Client: What is the target?

Consultant: A pyridoxamine 5'-phosphate oxidase family protein from Streptomyces, possibly just one domain of it.

Client: Here is the target sequence: MYPNDGFRELERPECLRLLAKVPVGRIVHTRQALPAVLPVNFTLDGDGAVLLRTSAASELARAVDGVVVAFEVDEVDAATHSGWSVVVTGPAMVVTDPAEHERLTRTGPRSWVPSPREVFVRIEPELVTGRELVGGHSLYGVQPAP

And the starting design, a 74-residue minibinder: SKYLPIKVKDSKGNIKIVKIDKKTLKTTPVVDGNIRIYAFVVGKKGDTIKVLVYEVDVKKNTHEFLKEIIAKLN

Modelled complex:
């Protein structure tokens, strides 16, 4: 399949690589049968797991602990009409192991709004999908200037 | 009594049981090797819920819709 619509589907390894390029994504979950979305900063662990740090034992952590969520990240260049988006789908788990919590306190995501009690949430990348918007060319051969 | 069990057949014919917490509507994926069964409560009217069920192969990075279920919580 060679799309002419300007989108290319990305394979899992490229999706995971792209996730490492930006510090903010959106966690997407279902709460009482209603979709919920929250932008959060994140980092990747070594296996491509998504790591969040949230203030206190928050409503977010309790809502997502043990359930499947989506995590969306993108980067778009409006001048070139190009970019990419990646969605990671998998279970979110609150980190309860004290050694793991200590490791993540040192090496994991930083809170952009620090609080006295923080927890980490780990999202396993069980399904990883992505799309690239291949920009540049108009149907008439004209490219946007940089 | 806290959970609503839902039987589903995976793509190979094996029976899996998904549990939905009746109060929170949360569900945890069923794990069987590389296979996951995801369930999403996507609607609720009174005691009646609508649930979509998917099979995910984490090794192949693929998913497949299995079924839609209309169920009562009580």
């Amino acid at each position: 399949m060679y799309p002419n619509d300007g989108f290319r589907e990305l394979e899992r390894p490229e999706c995971l690589r792209l996730l490492a390029k930006v510090p903010v994504g959106r966690i997407v979950h279902t709460r009482q049968a209603l979709p919920a979305v929250l932008p959060v900063n994140f980092t990747l662990d070594g296996d491509g797991a998504v790591l969040l740090r949230t203030s206190a034992a928050s409503e977010l952590a309790r809502a997502v602990d043990g359930v499947v969520v989506a995590f969306e990240v993108d980067e778009v260049d409006a001048a070139t009409h190009s970019g990419w988006s990646v969605v990671v789908t998998g279970p979110a788990m609150v980190v309860t192991d004290p050694a793991e919590h200590e490791r993540l306190t040192r090496t994991g995501p930083r809170s952009w709004v620090p609080s006295p009690r923080e927890v980490f949430v780990r999202i396993e990348p069980e399904l990883v999908t992505g799309r690239e918007l291949v920009g540049g060319h108009s149907l008439y051969g004209v490219q946007p200037a940089p | 009594s806290k959970y609503l069990p839902i039987k589903v057949k995976d793509s190979k014919g094996n029976i899996k049981i998904v549990k939905i917490d009746k109060k929170t509507l949360k569900t945890t994926p069923v794990v069987d090797g590389n296979i996951r069964i995801y369930a999403f409560v996507v609607g609720k009217k009174g005691d009646t819920i609508k649930v979509l069920v998917y099979e995910v192969d984490v090794k192949k990075n693929t998913h497949e819709f299995l079924k839609e279920i209309i169920a009562k919580l009580n």

Where is the site?

Consultant: It covers target strands bearing Val68, Pro91 and Glu126 to Val128, the loop at Gln32 and Ala33, and the stretch from Arg62 to Val67. The binder meets it with a loop running from Lys23 to Pro29, a strand carrying Arg36, Tyr38 and Phe40, and the region from Val58 to His63. Every structure and binding effect here is computed, and none is measured.

Client: Does p.Thr27Val make the starting design a weaker binder?

Consultant: Yes, far weaker, by prediction. The binder's loop residue Thr27 only grazes target Gly66, Val67 and Val68, yet with valine no reliable complex emerges. Valine replaces a hydroxyl with a methyl, which may disturb this loop's shape. The start remains the running best.

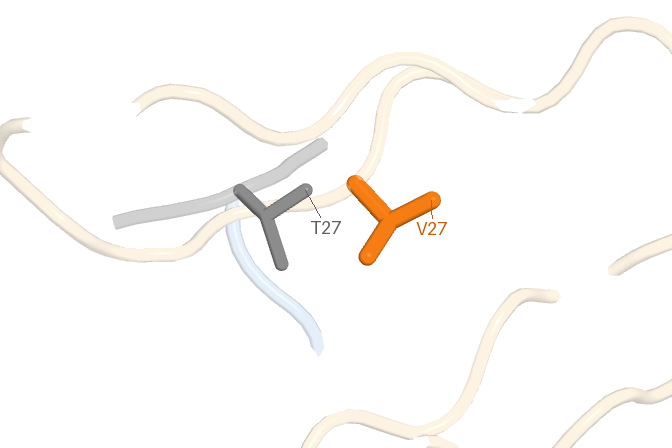
Position 27 in p.Thr27Val, overlaid on the earlier pose with no target residue near enough to draw; close-ups show old side chains gray, new ones orange and target residues blue. Dashes in these pictures mark polar contacts in a single prediction; the text goes by what most predictions agree on, which may be fewer bonds.

Client: Can you tell me whether p.Glu64Lys damages the interface?

Consultant: No, predicted binding benefits, and this becomes the running best. The change reverses a charge on the binder's sixth strand. Neither side chain keeps a contact with the target, so the contacts leave the gain unexplained.

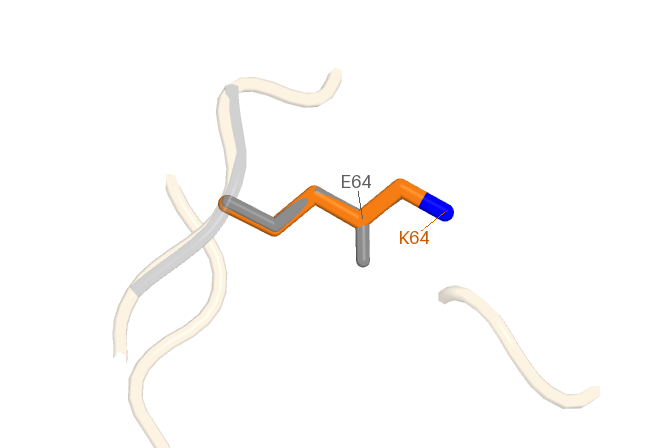
The p.Glu64Lys change, with no target residue close enough to draw.

Client: Are p.Pro29Ile, p.Tyr38Ile and p.Val42Ser together an upgrade over the running best?

Consultant: No, they are a large predicted downgrade, with no dependable pose. In the running best, binder Pro29 rests on target Val68 and Pro91, Tyr38 lies against Val68 and Thr89 and hydrogen-bonds to Glu126, and Val42 skims Ala33. Isoleucine cannot make that hydrogen bond, a plausible cost, though this step cannot single out a cause.

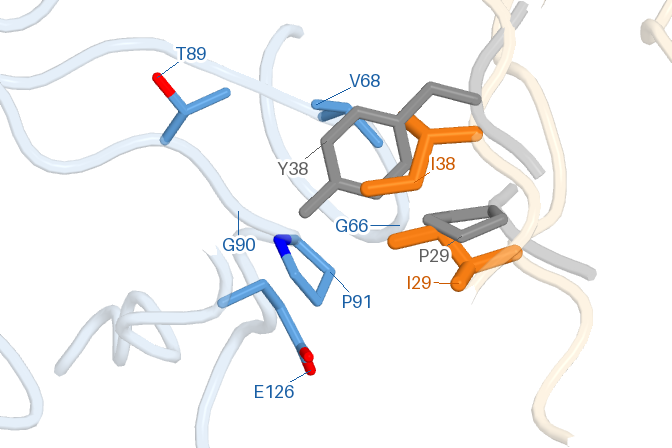
The p.Tyr38Ile and p.Pro29Ile changes beside target Val68, Thr89, Pro91 and Glu126.

Client: Do p.Thr28Asn, p.Lys44Tyr and p.Lys64Glu weaken binding?

Consultant: Yes, greatly, in the prediction, which finds no convincing placement. Beforehand, binder Thr28 hydrogen-bonds to the backbone of target Gly66, and Lys44, on the fourth strand, brushes Gln32 and Ala33. The set adds a bulky ring there and undoes the favorable change at 64, but their separate effects are unknown. We keep none of it.

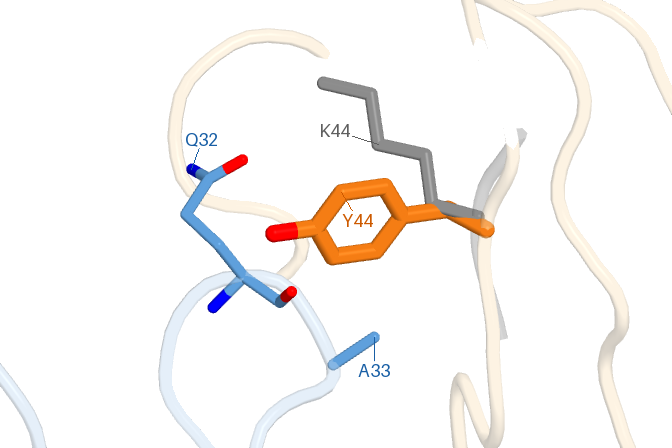
The p.Lys44Tyr change overlaid on the earlier pose, near target Gln32 and Ala33.

Client: Would p.Lys23Asp, p.Lys26Glu and p.Val58Ile harm the interface?

Consultant: Yes, predicted binding suffers badly, so they are dropped. Binder positions 23 and 24 lose their backbone hydrogen bonds to target Gln32. Lys26 lies along Val67 and hydrogen-bonds to the backbone of Arg62 and Asp65, whereas glutamate holds none of them. Ile58 meets Glu126 just as valine does, so suspicion falls on the newly acidic loop. A carboxylate cannot donate hydrogen bonds to backbone carbonyls as lysine can.

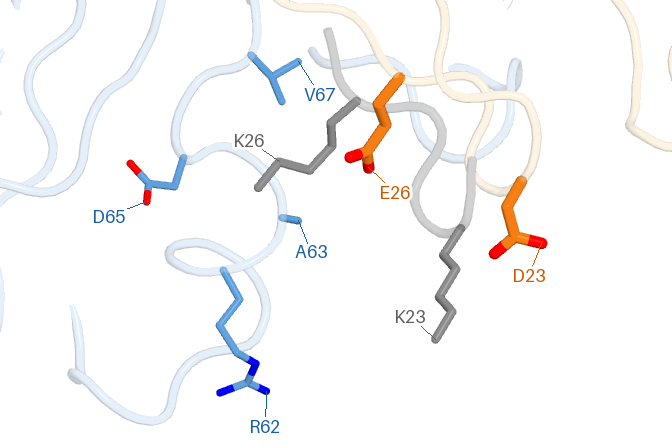
The p.Lys26Glu and p.Lys23Asp changes, with target Arg62, Ala63, Asp65 and Val67.

Client: Is the combination of p.Ser11Lys, p.Thr27Val and p.Pro29Tyr an upgrade?

Consultant: Yes, a predicted upgrade, and the new running best. Binder Tyr29 takes over proline's place against target Val68 and Pro91, offering a broader ring to that nonpolar patch. Val27 lightly touches Gly66 and Val67, and position 11, in a loop, has no lasting target contact either way. The gain comes despite losing the Thr28 hydrogen bond to Gly66. Valine at 27 failed alone, so its effect apparently depends on its surroundings.

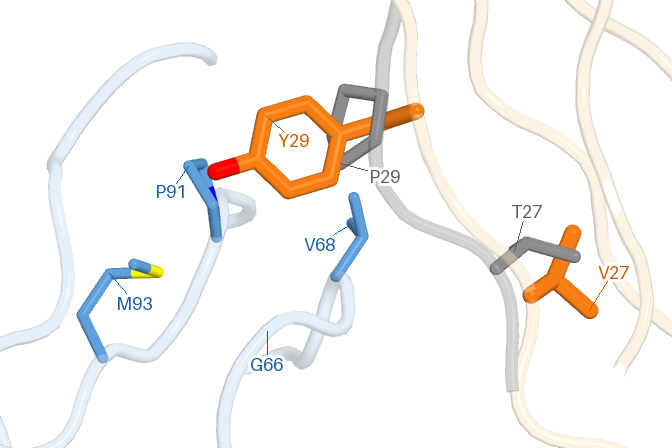
The p.Pro29Tyr and p.Thr27Val changes, with target Gly66, Val68, Pro91 and Met93.

Client: Does p.Asn14Lys make it a weaker binder?

Consultant: No, predicted binding is about unchanged. This position on the binder's second strand does not engage the target with either residue, and the extra positive charge brings no evident benefit. Asn14 stays.

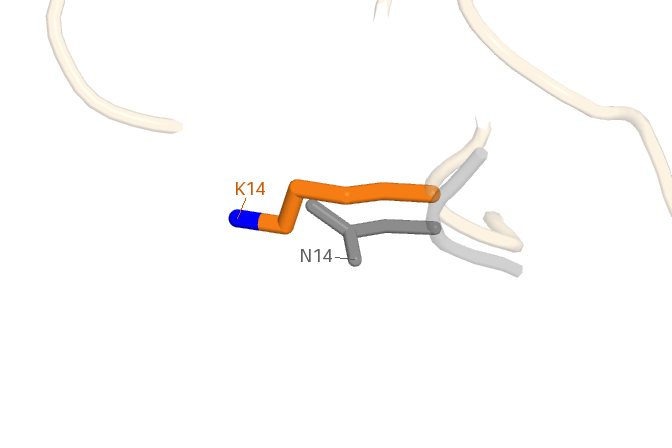
The p.Asn14Lys change, with no target residue within drawing range.

Client: Does p.Ile69Val damage the interface?

Consultant: No, binding is expected to hold about level. Trimming a carbon from this residue on the binder's sixth strand neither makes nor breaks a target contact. The running best keeps Ile69.

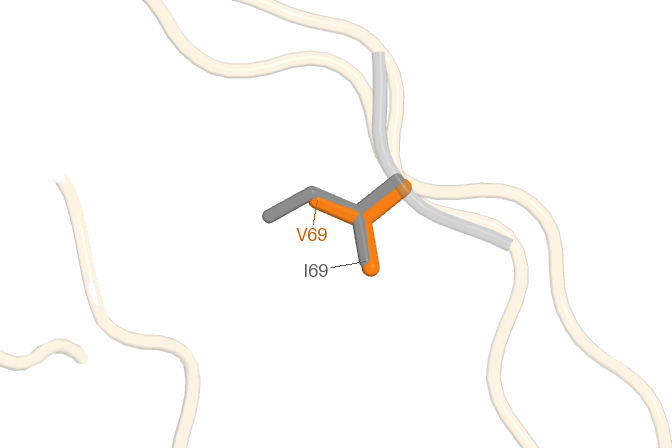
The p.Ile69Val change, with no target residue near enough to show.

Client: Is p.Tyr29Pro an upgrade over the running best?

Consultant: No, it is a steep predicted downgrade. The binder gives up the ring that covers target Val68 and Pro91, and no trustworthy pose remains. This isolates Tyr29 as important in the present loop, and it stays. Proline works earlier beside Thr27 but fails both times beside Val27, which suggests that this pairing suits the loop poorly.

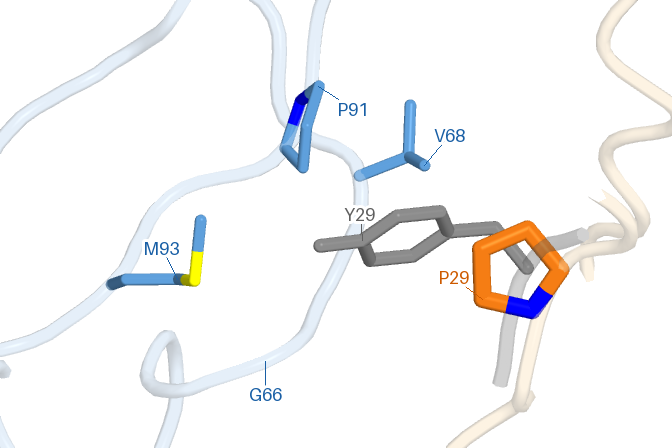
The p.Tyr29Pro change, facing target Gly66, Val68, Pro91 and Met93.

Client: Does p.Glu68Thr weaken the binder?

Consultant: No, it is predicted to bind more strongly, and becomes the running best. Binder position 68, on the sixth strand, has no steady hold on the target before or after, but Tyr38 regains packing against target Thr89. Threonine favors strands and removes a negative charge, so either property might help indirectly.

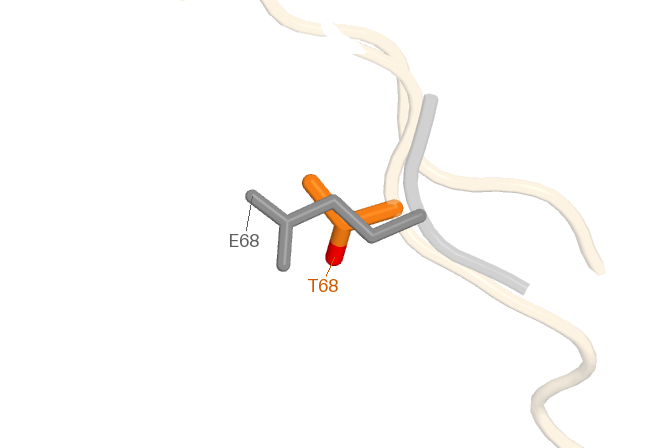
The p.Glu68Thr change, with no target residue close enough to appear.

Client: Can you say whether p.Pro5Thr, p.Tyr38Arg and p.Lys44Arg hurt the interface?

Consultant: Yes, predicted binding suffers severely, with no credible complex, and we discard them. Binder Pro5, on the first strand, makes no regular target contact, and Lys44 only skims Ala33. Tyr38 is the likeliest loss. Arginine could in principle pair with target Glu126, but it lacks the aromatic face that lies against Val68 and Thr89. The accompanying changes leave that reading uncertain.

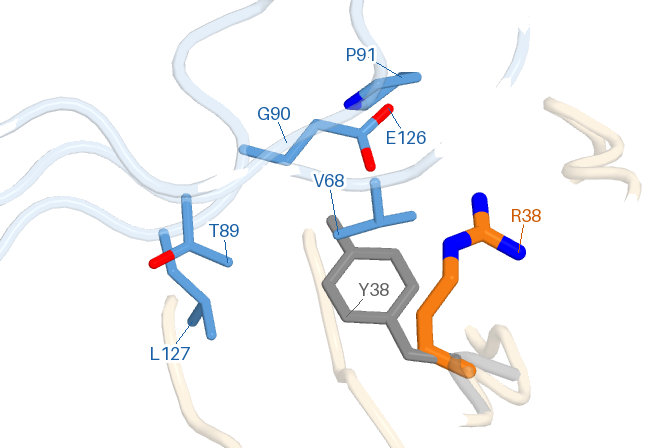
The p.Tyr38Arg change overlaid on the earlier pose, with target Val68, Thr89, Pro91 and Glu126.

Client: Is p.Ile35Lys an upgrade?

Consultant: No, a sideways move by prediction, so Ile35 stays. Neither residue at this spot on the binder's fourth strand engages the target. Tyr38 slips off target Thr89 without clear cost, so that contact alone probably does not explain the gain from Thr68.

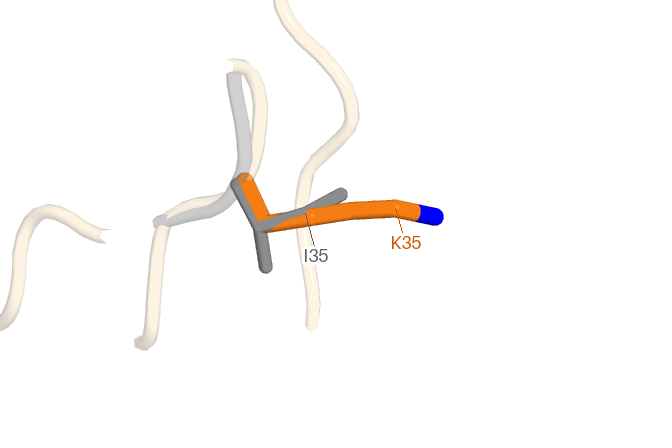
The p.Ile35Lys change, with no target residue in drawing range.

Client: Does p.Tyr29Leu make binding weaker?

Consultant: Yes, weaker in the model, though less drastically than with proline. Binder Leu29 still meets target Pro91 but no longer packs against Val68. Being nonpolar seems insufficient in this loop, where the longer, flat tyrosine spans both residues. We retain Tyr29.

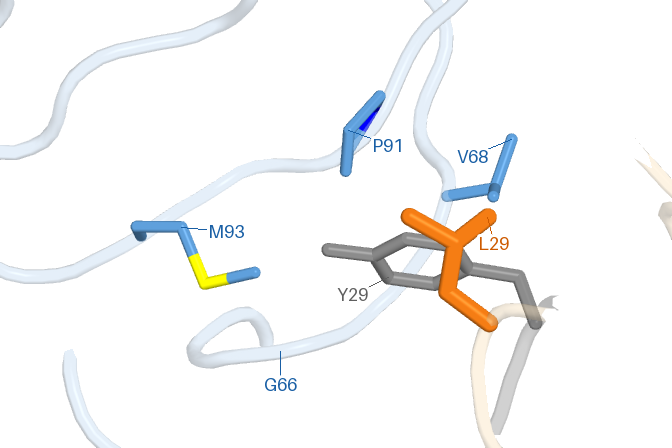
The p.Tyr29Leu change beside target Gly66, Val68, Pro91 and Met93.

Client: Would p.Thr28Asn by itself damage the interface?

Consultant: No, predicted binding holds about steady, and Thr28 stays. By now that binder residue has no persistent target contact, and asparagine merely grazes Gly66. This hints that asparagine is not behind the earlier failure of the set containing it, although the loop has changed since.

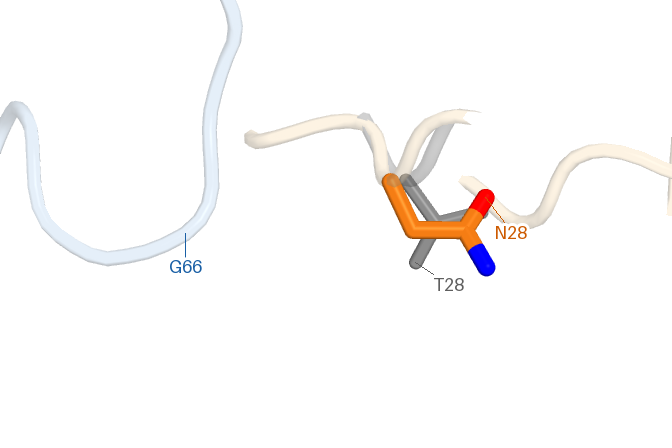
The p.Thr28Asn change next to target Gly66.

Client: Do p.Lys23Asn, p.Val41Tyr and p.Gly43Ile improve on the running best?

Consultant: No, they are a major predicted downgrade, leaving no reliable pose. In the running best, binder Lys23 bonds to target Gln32 through the backbone, while on the fourth strand Val41 sits against Ala33 and Gly43 just reaches it. Enlarging both strand residues may crowd that target loop, but no single change can be blamed.

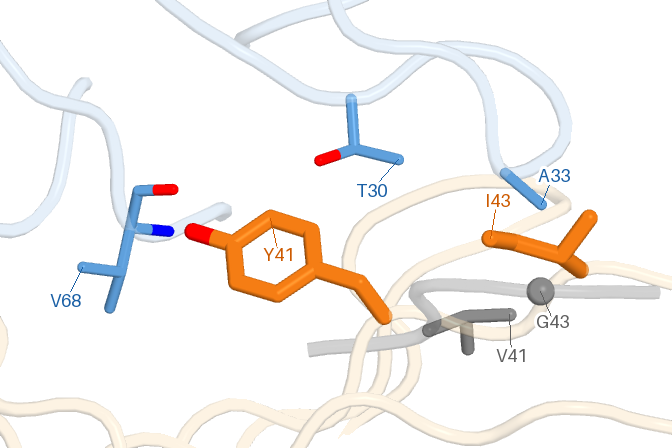
The p.Val41Tyr and p.Gly43Ile changes overlaid on the earlier pose, with target Thr30, Ala33 and Val68.

Client: Does p.Gly43His alone weaken binding?

Consultant: Yes, sharply, as modelled, and the binder again has no convincing placement. Glycine lets its strand pass close to target Ala33. A histidine ring may not fit there, or the strand may need glycine's flexibility. Either reading also fits the failed set containing isoleucine, and Gly43 stays.

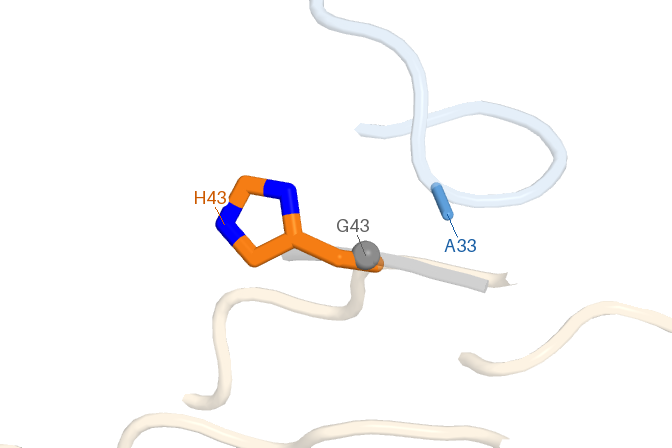
The p.Gly43His change overlaid on the earlier pose, beside target Ala33.

Client: Are p.Lys26Arg, p.Val27Ile and p.Asn61Gln damaging to the interface?

Consultant: Yes, predicted binding suffers heavily, so they are not kept. Binder Arg26 preserves lysine's contacts with target Arg62, Asp65 and Val67, and Ile27 brushes Gly66 and Val67 as valine does. Gln61 keeps the hydrogen bond to the Val128 backbone, adds one to the Glu126 backbone and lies against Leu127, while binder His63 loses its packing on Leu127. The longer glutamine may displace histidine, but the contacts do not readily account for so large a drop.

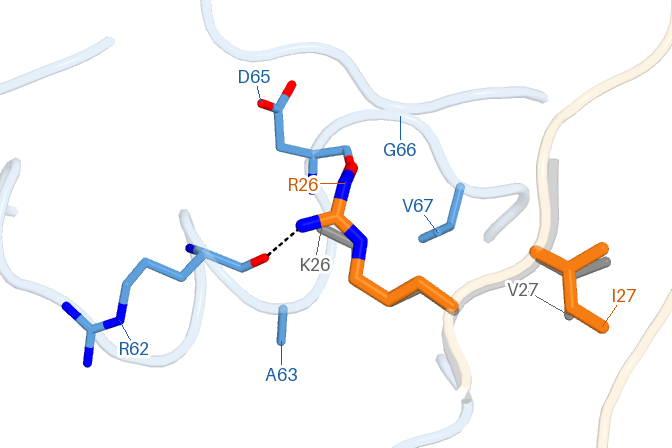
The p.Lys26Arg and p.Val27Ile changes, with target Arg62, Asp65, Gly66 and Val67.

Client: Is p.Phe40Ala an upgrade over the running best?

Consultant: No, it is a large predicted downgrade. Phe40, on the binder's fourth strand, presses against target Val68, whereas alanine only skims Thr30. Removing the ring probably leaves a gap in the nonpolar cluster around Val68, so Phe40 stays.

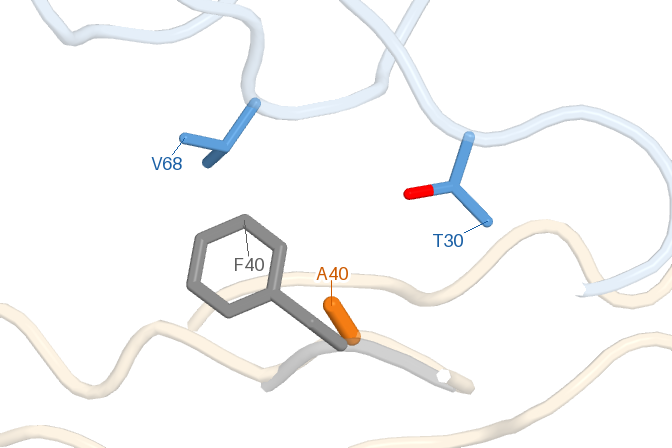
The p.Phe40Ala change, with target Thr30 and Val68.

Client: Which design is best overall?

Consultant: The one carrying p.Ser11Lys, p.Thr27Val, p.Pro29Tyr, p.Glu64Lys and p.Glu68Thr. It is predicted to bind far better than the start, with a confidently modelled interface.

Its sequence is: SKYLPIKVKDKKGNIKIVKIDKKTLKVTYVVDGNIRIYAFVVGKKGDTIKVLVYEVDVKKNTHKFLKTIIAKLN

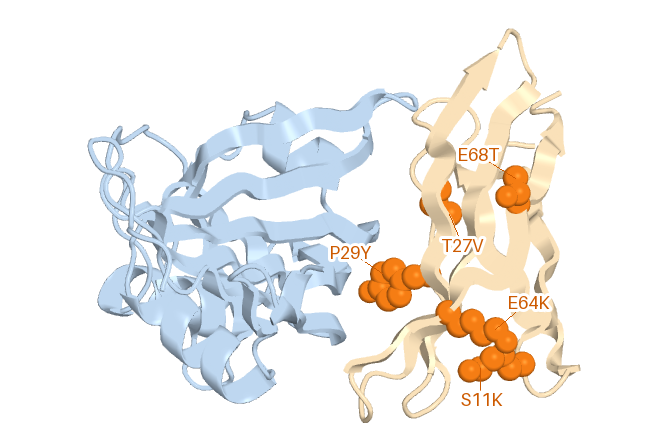
The whole final complex, with the target pale blue, the binder pale orange and side chains that differ from the start as orange spheres.

Client: So what does this target want from a binder?

Consultant: Above all, the predictions favor aromatic rings around target Val68. Binder Tyr29 bridges it to Pro91, Phe40 covers it too, and Tyr38 adds packing on Thr89 and a hydrogen bond to Glu126. Single changes support Tyr29 and Phe40, while the case for Tyr38 rests on grouped ones.

Around that center, the favored design has binder positions 23 to 25 holding target Gln32, and Lys26 donating hydrogen bonds to the Arg62 and Asp65 backbone. Compact Val41 and Gly43 face Ala33. Arg36 forms a salt bridge with target Glu126, Val58 packs there too, Val56 and His63 meet Leu127, and Asn61 bonds to the Val128 backbone, though none of these last positions is tested alone. Away from the contacts, lysine at 64 and threonine at 68 are preferred to glutamate.

The predictions argue against shrinking the rings at 29 and 40, putting bulk at 43, and pairing Val27 with Pro29. More tentatively, they disfavor replacing Tyr38 or placing acids at 23 and 26.